# An antibody Fv against a YCII-related protein

A tryptophan, the bulkiest of side chains, sat on a strand in the middle of the site, with an arginine just beyond it. The target was a YCII-related domain-containing protein from Rhodobacterales, possibly just one domain of it.

Target sequence: MTHWTVTFQDAPDMARVRADRARRDAHIAFVRAHPELQIGGALAMRPEQDFPGAIWNVEAASRDAVERLILRDPYYVASLRRYQITKWGRLPVTDAPVA

Starting antibody Fv: VH: QVQLVQSGAEVKKPGSSVKVSCKASGGSISNSIIGWVRQAPGQGLEWVGSVIPIFGFANYARKFQGRVTITADKSSNIAYMELTSLRFEDTAVYYCARNELIFVSPDEPHYLGALDVWGQGTTVTVSS VL: QSALTQPPSASGSPGQSVTISCTGTYNDGGKLKYVSWYQQHAGKVPKLMIFEVSKRPSGVPDRFSGSKSGNTASLTVSGLQAEDEADYYCSSEVGNFVALVFGGGTKLTVL

The predicted pose of the binder on its target:
Amino acid sequence: MTHWTVTFQDAPDMARVRADRARRDAHIAFVRAHPELQIGGALAMRPEQDFPGAIWNVEAASRDAVERLILRDPYYVASLRRYQITKWGRLPVTDAPVA
Amino acid sequence: QVQLVQSGAEVKKPGSSVKVSCKASGGSISNSIIGWVRQAPGQGLEWVGSVIPIFGFANYARKFQGRVTITADKSSNIAYMELTSLRFEDTAVYYCARNELIFVSPDEPHYLGALDVWGQGTTVTVSS
Amino acid sequence: QSALTQPPSASGSPGQSVTISCTGTYNDGGKLKYVSWYQQHAGKVPKLMIFEVSKRPSGVPDRFSGSKSGNTASLTVSGLQAEDEADYYCSSEVGNFVALVFGGGTKLTVL
């Protein structure tokens, strides 16, 4: 298993998606069904940080597994939510294959 | 070689707050996860929380949730731990410590998974 | 959150080997993962001796070794020397990323 961090950049209209009761309930159920997923504190809890969206920490075997979680989240709206997936490795560093 | 130097000892009254600083030299805190560990007199080591400066993400031990805030200022190379609503049992030496990061690519940090460099500790005494 | 249990004390004579155990107790169903060990002499700051179960940082003598079997990690100190007298703490990464837990510590006495 590998640690992954997902950083989100949300458009302003994403606040309406997160406030929608049906989506919120579905999102909570989604998070509860995925113990490998930890949603970091909201940006409002960390005012010194410039995060326009949520941060996830995920235990997953692959980037594809992480991306499936992102795309299956009831909060995901492609036009409103962008993401970057960071892969955590452990020291000592293993050389990556070179093309 | 990275070194962590902490702010000086503090004597505080119950109900007040303390903010301890941890300045790195010889390297950037952006190449670190910074952990905070305390040790009460005659007691063992206790993890308080950690911050990942590159994300500004912090995680805290459950017993400190709501009373602790751990931050990092990448530009000054200083990490901070603030503990509020102090109690007598918060009397301890507070250490900052580094969990090393090396980036193998811009989106792939590798970490040690342990605390390899320790600050000298900051004694916080809570008394009336 | 997981807890780590260590014996409160251990002892050995110079030249002998001593093993200190660190056993994980589950509250959330996790298994003991990566374990690190720290040495702390009286009045000093902790020093990392072992990380990732069995890896030694540069400058740590090879007479310090780590292992894990099931939910128990072990630190073995062979060729025991007087300066090995210290407190030893295990630590494990827990379910939340960057979260750690420490064992209660073991006082190692060299007889």
């Amino acid at each position: 298993m590998t640690h992954w961090t997902v950083t989100f950049q949300d458009a302003p209209d994403m606040a309406r998606v997160r406030a929608d009761r049906a989506r919120r309930d579905a999102h909570i159920a989604f998070v509860r069904a995925h113990p490998e997923l930890q949603i970091g504190g909201a940006l409002a809890m960390r005012p010194e940080q410039d995060f326009p969206g949520a941060i996830w920490n995920v235990e997953a075997a692959s980037r594809d597994a992480v991306e499936r979680l992102i795309l299956r989240d009831p909060y995901y709206v492609a036009s409103l939510r962008r993401y970057q997936i960071t892969k955590w490795g452990r020291l000592p560093v293993t050389d990556a294959p070179v093309a | 070689q990275v070194q962590l130097v902490q702010s000086g000892a503090e004597v505080k009254k119950p109900g007040s707050s303390v903010k301890v600083s941890c300045k790195a030299s010889g390297g950037s805190i952006s190449n670190s996860i910074i952990g905070w560990v305390r040790q009460a007199p005659g007691q063992g080591l206790e993890w308080v929380g950690s911050v990942i400066p590159i994300f500004g993400f912090a995680n805290y031990a459950r017993k400190f949730q709501g009373r602790v805030t751990i931050t990092a200022d990448k530009s000054s190379n200083i990490a901070y731990m603030e503990l509020t609503s102090l109690r007598f049992e918060d009397t301890a030496v507070y250490y900052c410590a580094r969990n090393e990061l090396i980036f193998v690519s811009p989106d792939e940090p590798h970490y040690l998974g342990a605390l390899d460099v320790w600050g000298q500790g900051t004694t916080v005494t809570v008394s009336s | 959150q997981s807890a780590l249990t260590q014996p409160p004390s251990a002892s050995g004579s110079p030249g002998q080997s001593v093993t200190i155990s660190c056993t994980g107790t589950y509250n959330d169903g996790g298994k003991l993962k990566y374990v690190s060990w720290y040495q702390q002499h009286a009045g000093k700051v902790p020093k990392l001796m072992i990380f990732e179960v069995s890896k030694r940082p540069s400058g740590v003598p090879d007479r310090f070794s780590g292992s894990k079997s099931g939910n128990t990690a072990s630190l073995t100190v062979s060729g025991l020397q007087a300066e090995d007298e210290a407190d030893y703490y295990c630590s494990s990464e827990v379910g939340n990323f960057v979260a750690l837990v420490f064992g209660g510590g073991t006082k190692l006495t060299v007889l």

All structures and binding changes here were computed by a model, not measured. Numbering runs sequentially along each chain, without an antibody scheme. Binder residues are labelled heavy-chain or light-chain, and unlabelled residues belong to the target. Each mutant was built on the best design so far and compared with it.

## CDR-H3 and the aromatic side chains around W88

The first mutant changed heavy-chain D to Y at position 107 and Y to F at position 111. In this model, it appeared far worse at binding the target. The CDR-H3 aspartate had made a backbone hydrogen bond with K87. The tyrosine had lain against W88, G89 and R90, paired its backbone with G89 and L91, and hydrogen-bonded to R90. Losing its hydroxyl may have mattered, but the mutant could not be placed reliably.

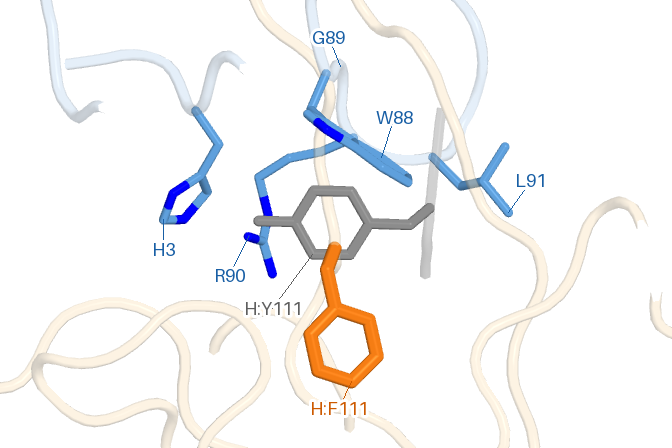
Heavy-chain Y to F at position 111, overlaid on the earlier pose near W88, G89 and R90, with the old side chain gray, the new one orange and the target blue. The close-ups each come from a single predicted structure, whose polar contacts are dashed; only those that persist from model to model count as bonds in the text.

For the mutant with heavy-chain F to V at position 55 and light-chain Y to T at position 34, predicted affinity declined. The CDR-H2 phenylalanine had covered T5, T7, T86 and W88, while the CDR-L1 tyrosine had rested on R90. Both replacements were shorter and branched near the backbone, but with the pose uncertain, neither could be singled out.

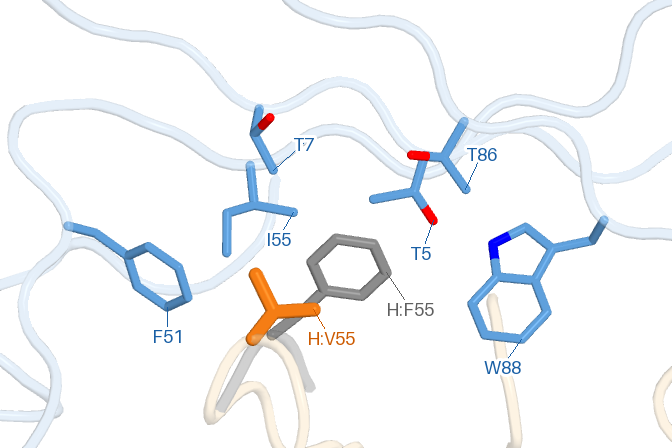
Heavy-chain F to V at position 55, overlaid on the earlier pose near T5, T7, T86 and W88.

Changing heavy-chain Y to V at position 111 and light-chain F to Y at position 97 was predicted to hurt binding badly. Valine lacked the ring that had spanned W88 to R90. The other change added a hydroxyl to a CDR-L3 ring lodged against H3, N57 and W88. Either could have disturbed the fit around the tryptophan, though no dependable pose emerged.

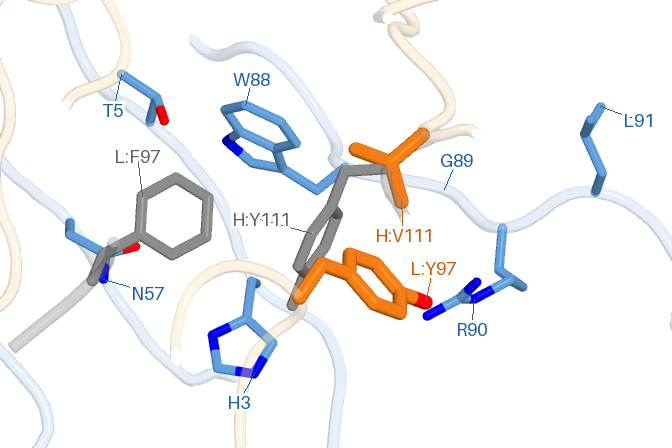
Heavy-chain Y to V at position 111 and light-chain F to Y at position 97, with H3, N57, W88 and R90.

Set against the best design so far, heavy-chain D to S at position 107 with H to N at position 110 came out worse in the prediction. The histidine had touched G89, R90, L91 and V93 and hydrogen-bonded to the R90 backbone. Asparagine could offer a similar bond but less surface, and serine removed a charge near K87. The new contacts remained uncertain.

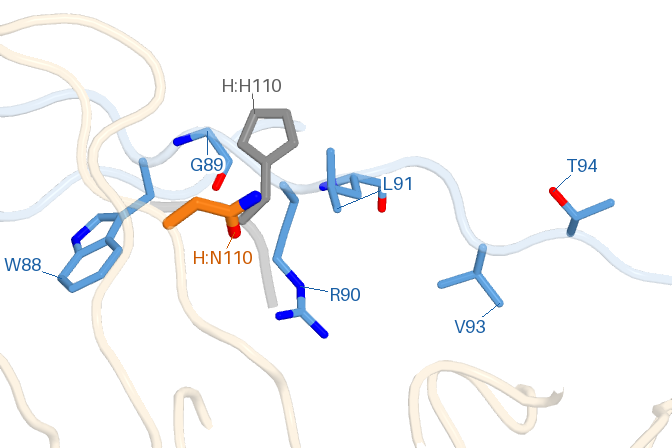
Heavy-chain H to N at position 110, with G89, R90, L91 and V93.

What heavy-chain Y to K at position 111 and light-chain F to G at position 97 did to modelled binding was weaken it greatly. Both rings had leaned on W88, and the lysine risked putting a positive charge beside R90. These were plausible costs, but there was no trustworthy pose to confirm them.

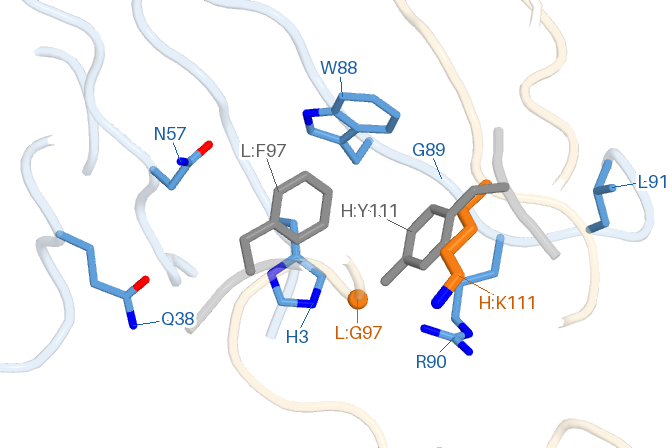
Heavy-chain Y to K at position 111 and light-chain F to G at position 97, overlaid on the earlier pose near H3, W88 and R90.

## The flanks of the site, from Q38 to V93

With light-chain Y to R at position 34 and N to S at position 96, predicted binding was severely impaired. The tyrosine's partner had been R90, which another arginine might repel. The CDR-L3 asparagine had touched and hydrogen-bonded to Q38, a longer reach for serine. The model could not settle on a pose.

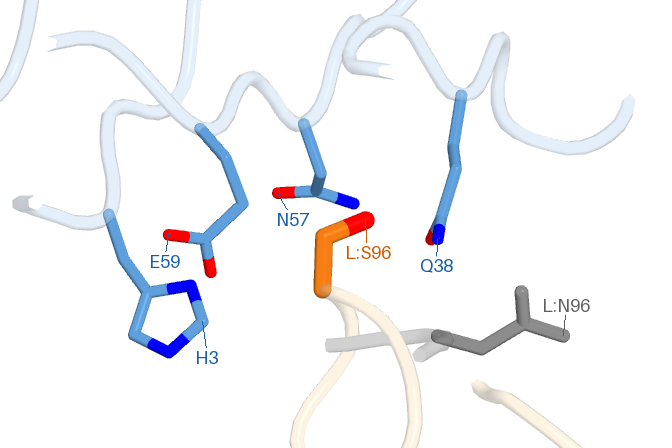
Light-chain N to S at position 96, overlaid on the earlier pose near Q38, N57 and E59.

In this model, heavy-chain I to K at position 102 with H to Y at position 110 appeared to leave the binder far worse at binding. Both original residues had touched L91. One change brought a charge to that nonpolar contact and the other enlarged a ring, but the mutant's placement was too doubtful to show the cause.

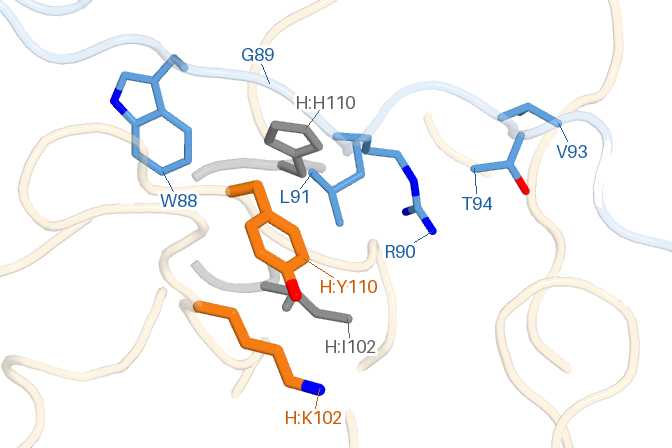
Heavy-chain H to Y at position 110 and I to K at position 102, with G89, R90, L91 and V93.

For the mutant with heavy-chain F to S at position 55 and P to L at position 109, predicted affinity improved. The serine gave up the ring's contacts and hydrogen-bonded to N57. The CDR-H3 leucine kept proline's contacts with T86 and W88 and its backbone pairing with G89, and also paired with K87. Unlike proline, leucine has a backbone NH to donate, which probably suited this strand.

The pose shifted as well. Heavy-chain I33 and I54 reached W88, heavy-chain F57 traded target I55 for H3, and heavy-chain E100 and I102 left L91. Both changes were carried forward, with the credit undivided.

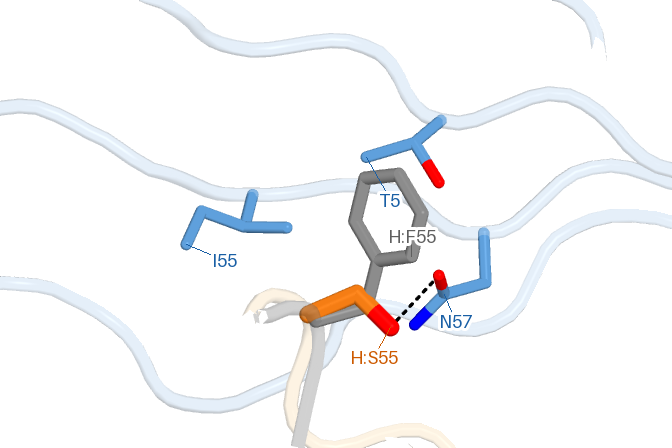
Heavy-chain F to S at position 55, with the old binder overlaid on the new pose near target T5, I55 and N57.

Changing heavy-chain L to F at position 101 and H to Y at position 110 helped predicted binding. Each CDR-H3 position kept its partners, W88 for the phenylalanine and G89, R90 and L91 for the tyrosine, so larger rings may have covered the same surfaces better. Heavy-chain F103 gained T86, while heavy-chain I54 lost W88. The same tyrosine had appeared in a much poorer mutant, but with a different companion change and before the pose shifted. Both changes were kept.

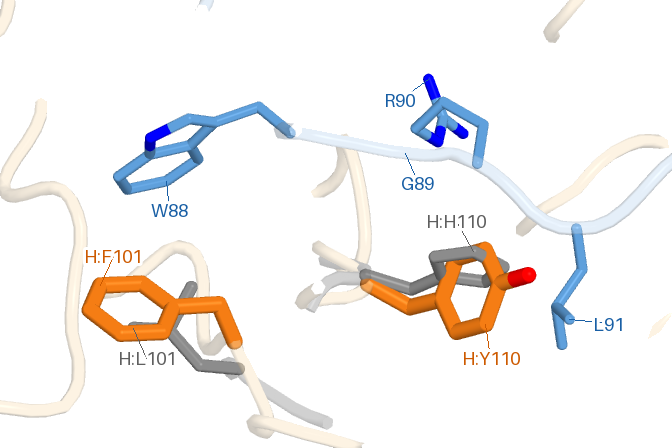
Heavy-chain H to Y at position 110 and L to F at position 101, with W88, G89, R90 and L91.

Compared with the best design so far, heavy-chain L to F at position 112 with light-chain Y to N at position 34 was predicted to be far worse. The CDR-H3 phenylalanine kept the backbone bond to R90 and added contacts with L91, A96 and P97. The asparagine still touched R90 but lost the tyrosine's contact with V93 and its hydrogen bond to the L91 backbone. Light-chain V53 also left V93, the salt bridge from light-chain K68 to D95 broke, and heavy-chain F103 left T86. The added contacts apparently could not offset these losses.

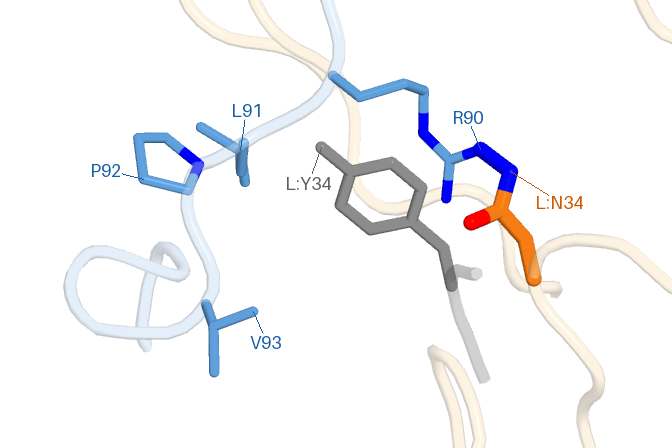
Light-chain Y to N at position 34, with R90, L91, P92 and V93.

## The strand from Q84 to G89

The modelled effect of heavy-chain I to W at position 52 and light-chain F to Y at position 97 was to weaken binding greatly. The CDR-H2 isoleucine had sat against W88, and the phenylalanine against H3 and W88. Enlarging both may have crowded the target's tryptophan, although no reliable pose was found.

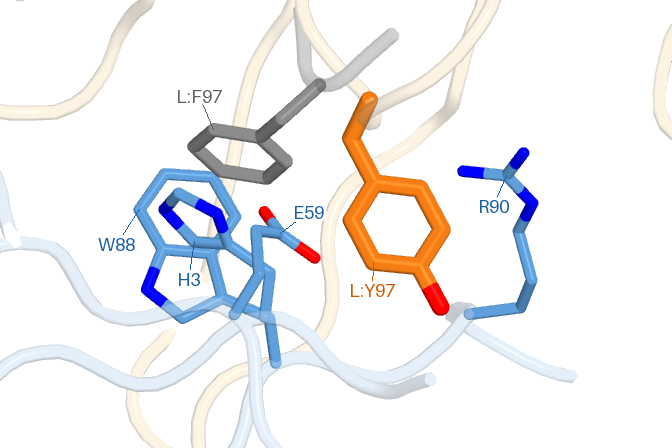
Light-chain F to Y at position 97, with H3, E59, W88 and R90.

Under heavy-chain S to I at position 55 and Y to I at position 110, predicted binding was heavily impaired. The first isoleucine could not replace serine's hydrogen bond to N57 and only grazed target T5, T7 and I55. The second kept R90 and L91 but exchanged G89 for P92. The pose moved, heavy-chain F57 lost H3, and heavy-chain F103 and P106 lost T86, suggesting a looser hold on the strand.

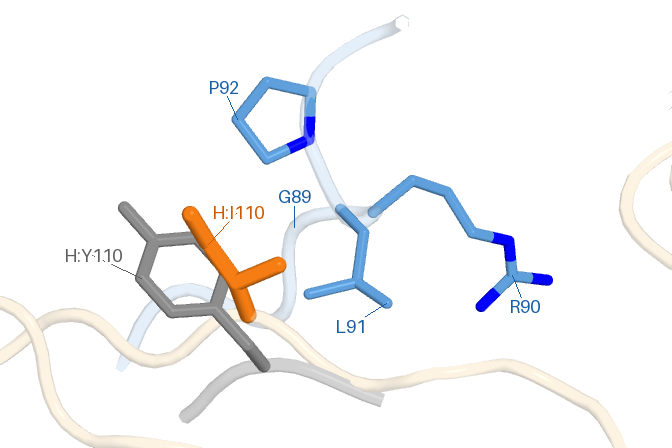
Heavy-chain Y to I at position 110, with G89, R90, L91 and P92.

In this model, heavy-chain F to G at position 103 with E to T at position 108 appeared to leave binding far weaker. Glycine lost the ring's contact with T86. Threonine still touched K87, though without glutamate's complementary charge. Heavy-chain I102 regained L91, but the hydrogen bonds from heavy-chain P106 to Q84 and T86, and from heavy-chain D107 to Q84, disappeared. The tip of CDR-H3 may have lost its support.

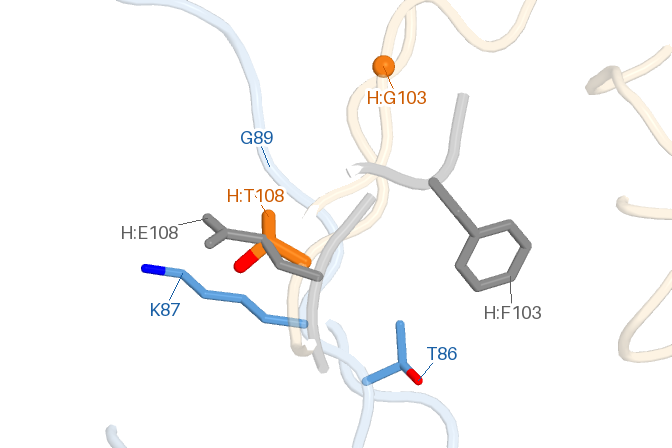
Heavy-chain E to T at position 108 and F to G at position 103, with T86, K87 and G89.

For the mutant with heavy-chain L to N at position 109 and light-chain Y to K at position 34, predicted affinity fell sharply. Asparagine could in principle retain the backbone pairing with K87 and G89, but was a polar substitute against T86 and W88. Lysine replaced the ring on R90 and V93 with a charge like R90's own. The pose was too uncertain to test either explanation.

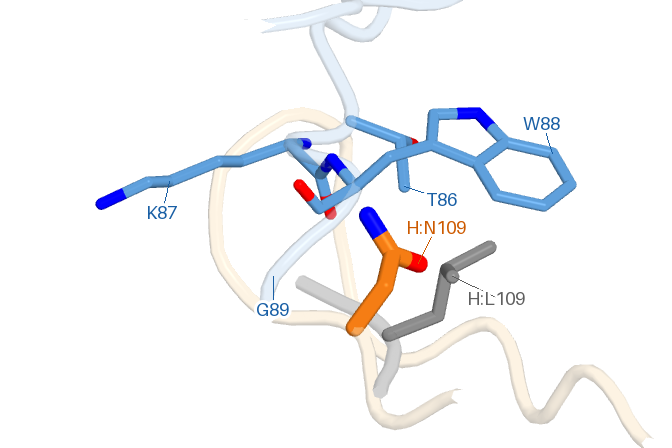
Heavy-chain L to N at position 109, overlaid on the earlier pose near T86, K87, W88 and G89.

## Around R90

Changing heavy-chain S to T at position 55 and Y to F at position 111 was predicted to hurt binding badly. Threonine touched target I55 and, despite its hydroxyl, did not bond to N57. Phenylalanine kept the contacts from W88 to R90 and the G89 pairing, but its backbone bond to R90 was gone. As the pose shifted, heavy-chain S55's neighbor F57 lost H3, heavy-chain L112 lost its bond to R90, and light-chain Y34 lost its bond to L91. Small chemical changes had seemingly unsettled a wider network.

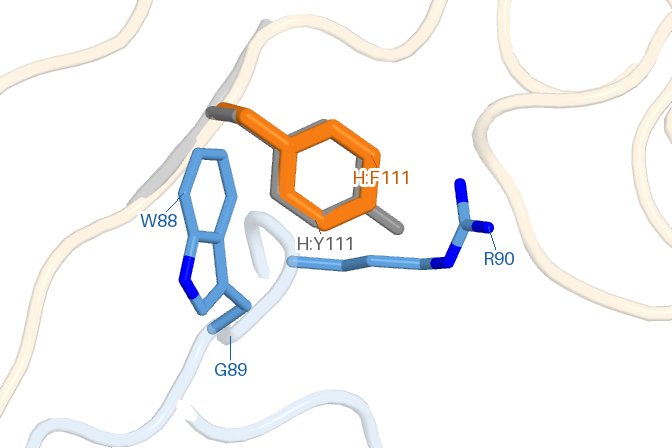
Heavy-chain Y to F at position 111, with W88, G89 and R90.

Against the best design so far, heavy-chain Y to D at position 111 with light-chain Y to F at position 34 came out far worse in the prediction. Aspartate offered R90 an opposite charge but no ring to cover W88 and G89. Phenylalanine lacked the hydroxyl that had presumably bonded to the L91 backbone. The mutant had no convincing pose.

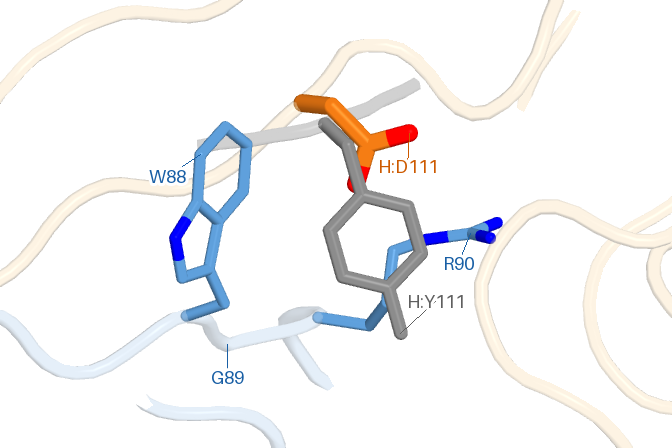
Heavy-chain Y to D at position 111, with W88, G89 and R90.

What heavy-chain I to K at position 102 and L to S at position 112 did to modelled binding was strengthen it. Position 102 had no steady target contact before or after, and position 112 kept its backbone bond to R90, so the contacts did not explain the gain. The lysine may have been tolerated this time because its position had already left L91. Both changes were kept.

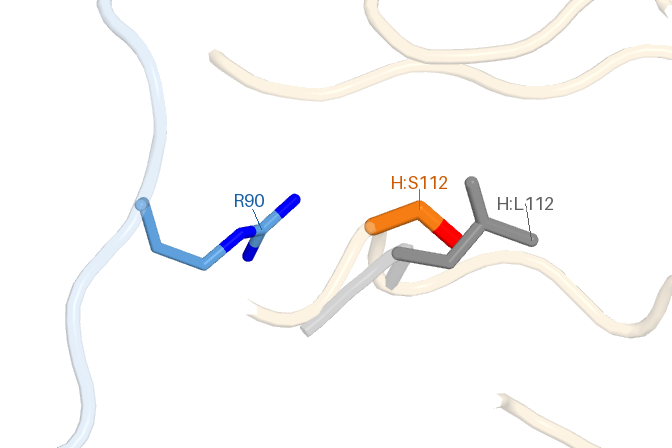
Heavy-chain L to S at position 112, with R90.

## The whole interface

That mutant was the best overall, with a confidently modelled interface and far better predicted binding than the start. Its changes were all heavy-chain: F to S at position 55, L to F at 101, I to K at 102, P to L at 109, H to Y at 110 and L to S at 112.

Final design: VH: QVQLVQSGAEVKKPGSSVKVSCKASGGSISNSIIGWVRQAPGQGLEWVGSVIPISGFANYARKFQGRVTITADKSSNIAYMELTSLRFEDTAVYYCARNEFKFVSPDELYYSGALDVWGQGTTVTVSS VL: QSALTQPPSASGSPGQSVTISCTGTYNDGGKLKYVSWYQQHAGKVPKLMIFEVSKRPSGVPDRFSGSKSGNTASLTVSGLQAEDEADYYCSSEVGNFVALVFGGGTKLTVL

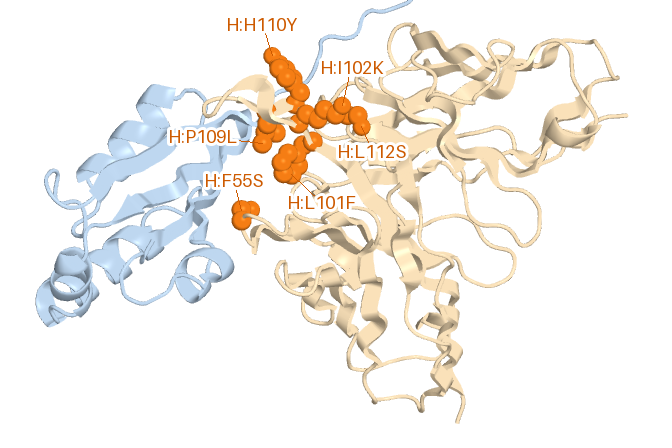
The final complex, with the target pale blue, the binder pale orange and the changed side chains as orange spheres.

Because changes always came in pairs, preferences at single positions remained inferences. The predictions favored a CDR-H3 running along Q84 to R90, with a leucine at heavy-chain 109 pairing its backbone with K87 and G89. They favored a nonpolar surround for W88, from heavy-chain I33, I52, F101 and L109 and light-chain F97, with heavy-chain F103 on T86 and a small serine at heavy-chain 55 bonding to target N57.

Around R90, they favored tyrosines at heavy-chain 110 and 111 and light-chain 34, plus the salt bridge from light-chain E93. Heavy-chain 102 and 112 accepted polar side chains in the final pose. Every mutant that replaced heavy-chain Y111, light-chain Y34 or light-chain F97 was predicted to bind worse. The predictions also argued against branched residues at heavy-chain 55, extra bulk at heavy-chain 52 and positive charges at the ring positions facing R90.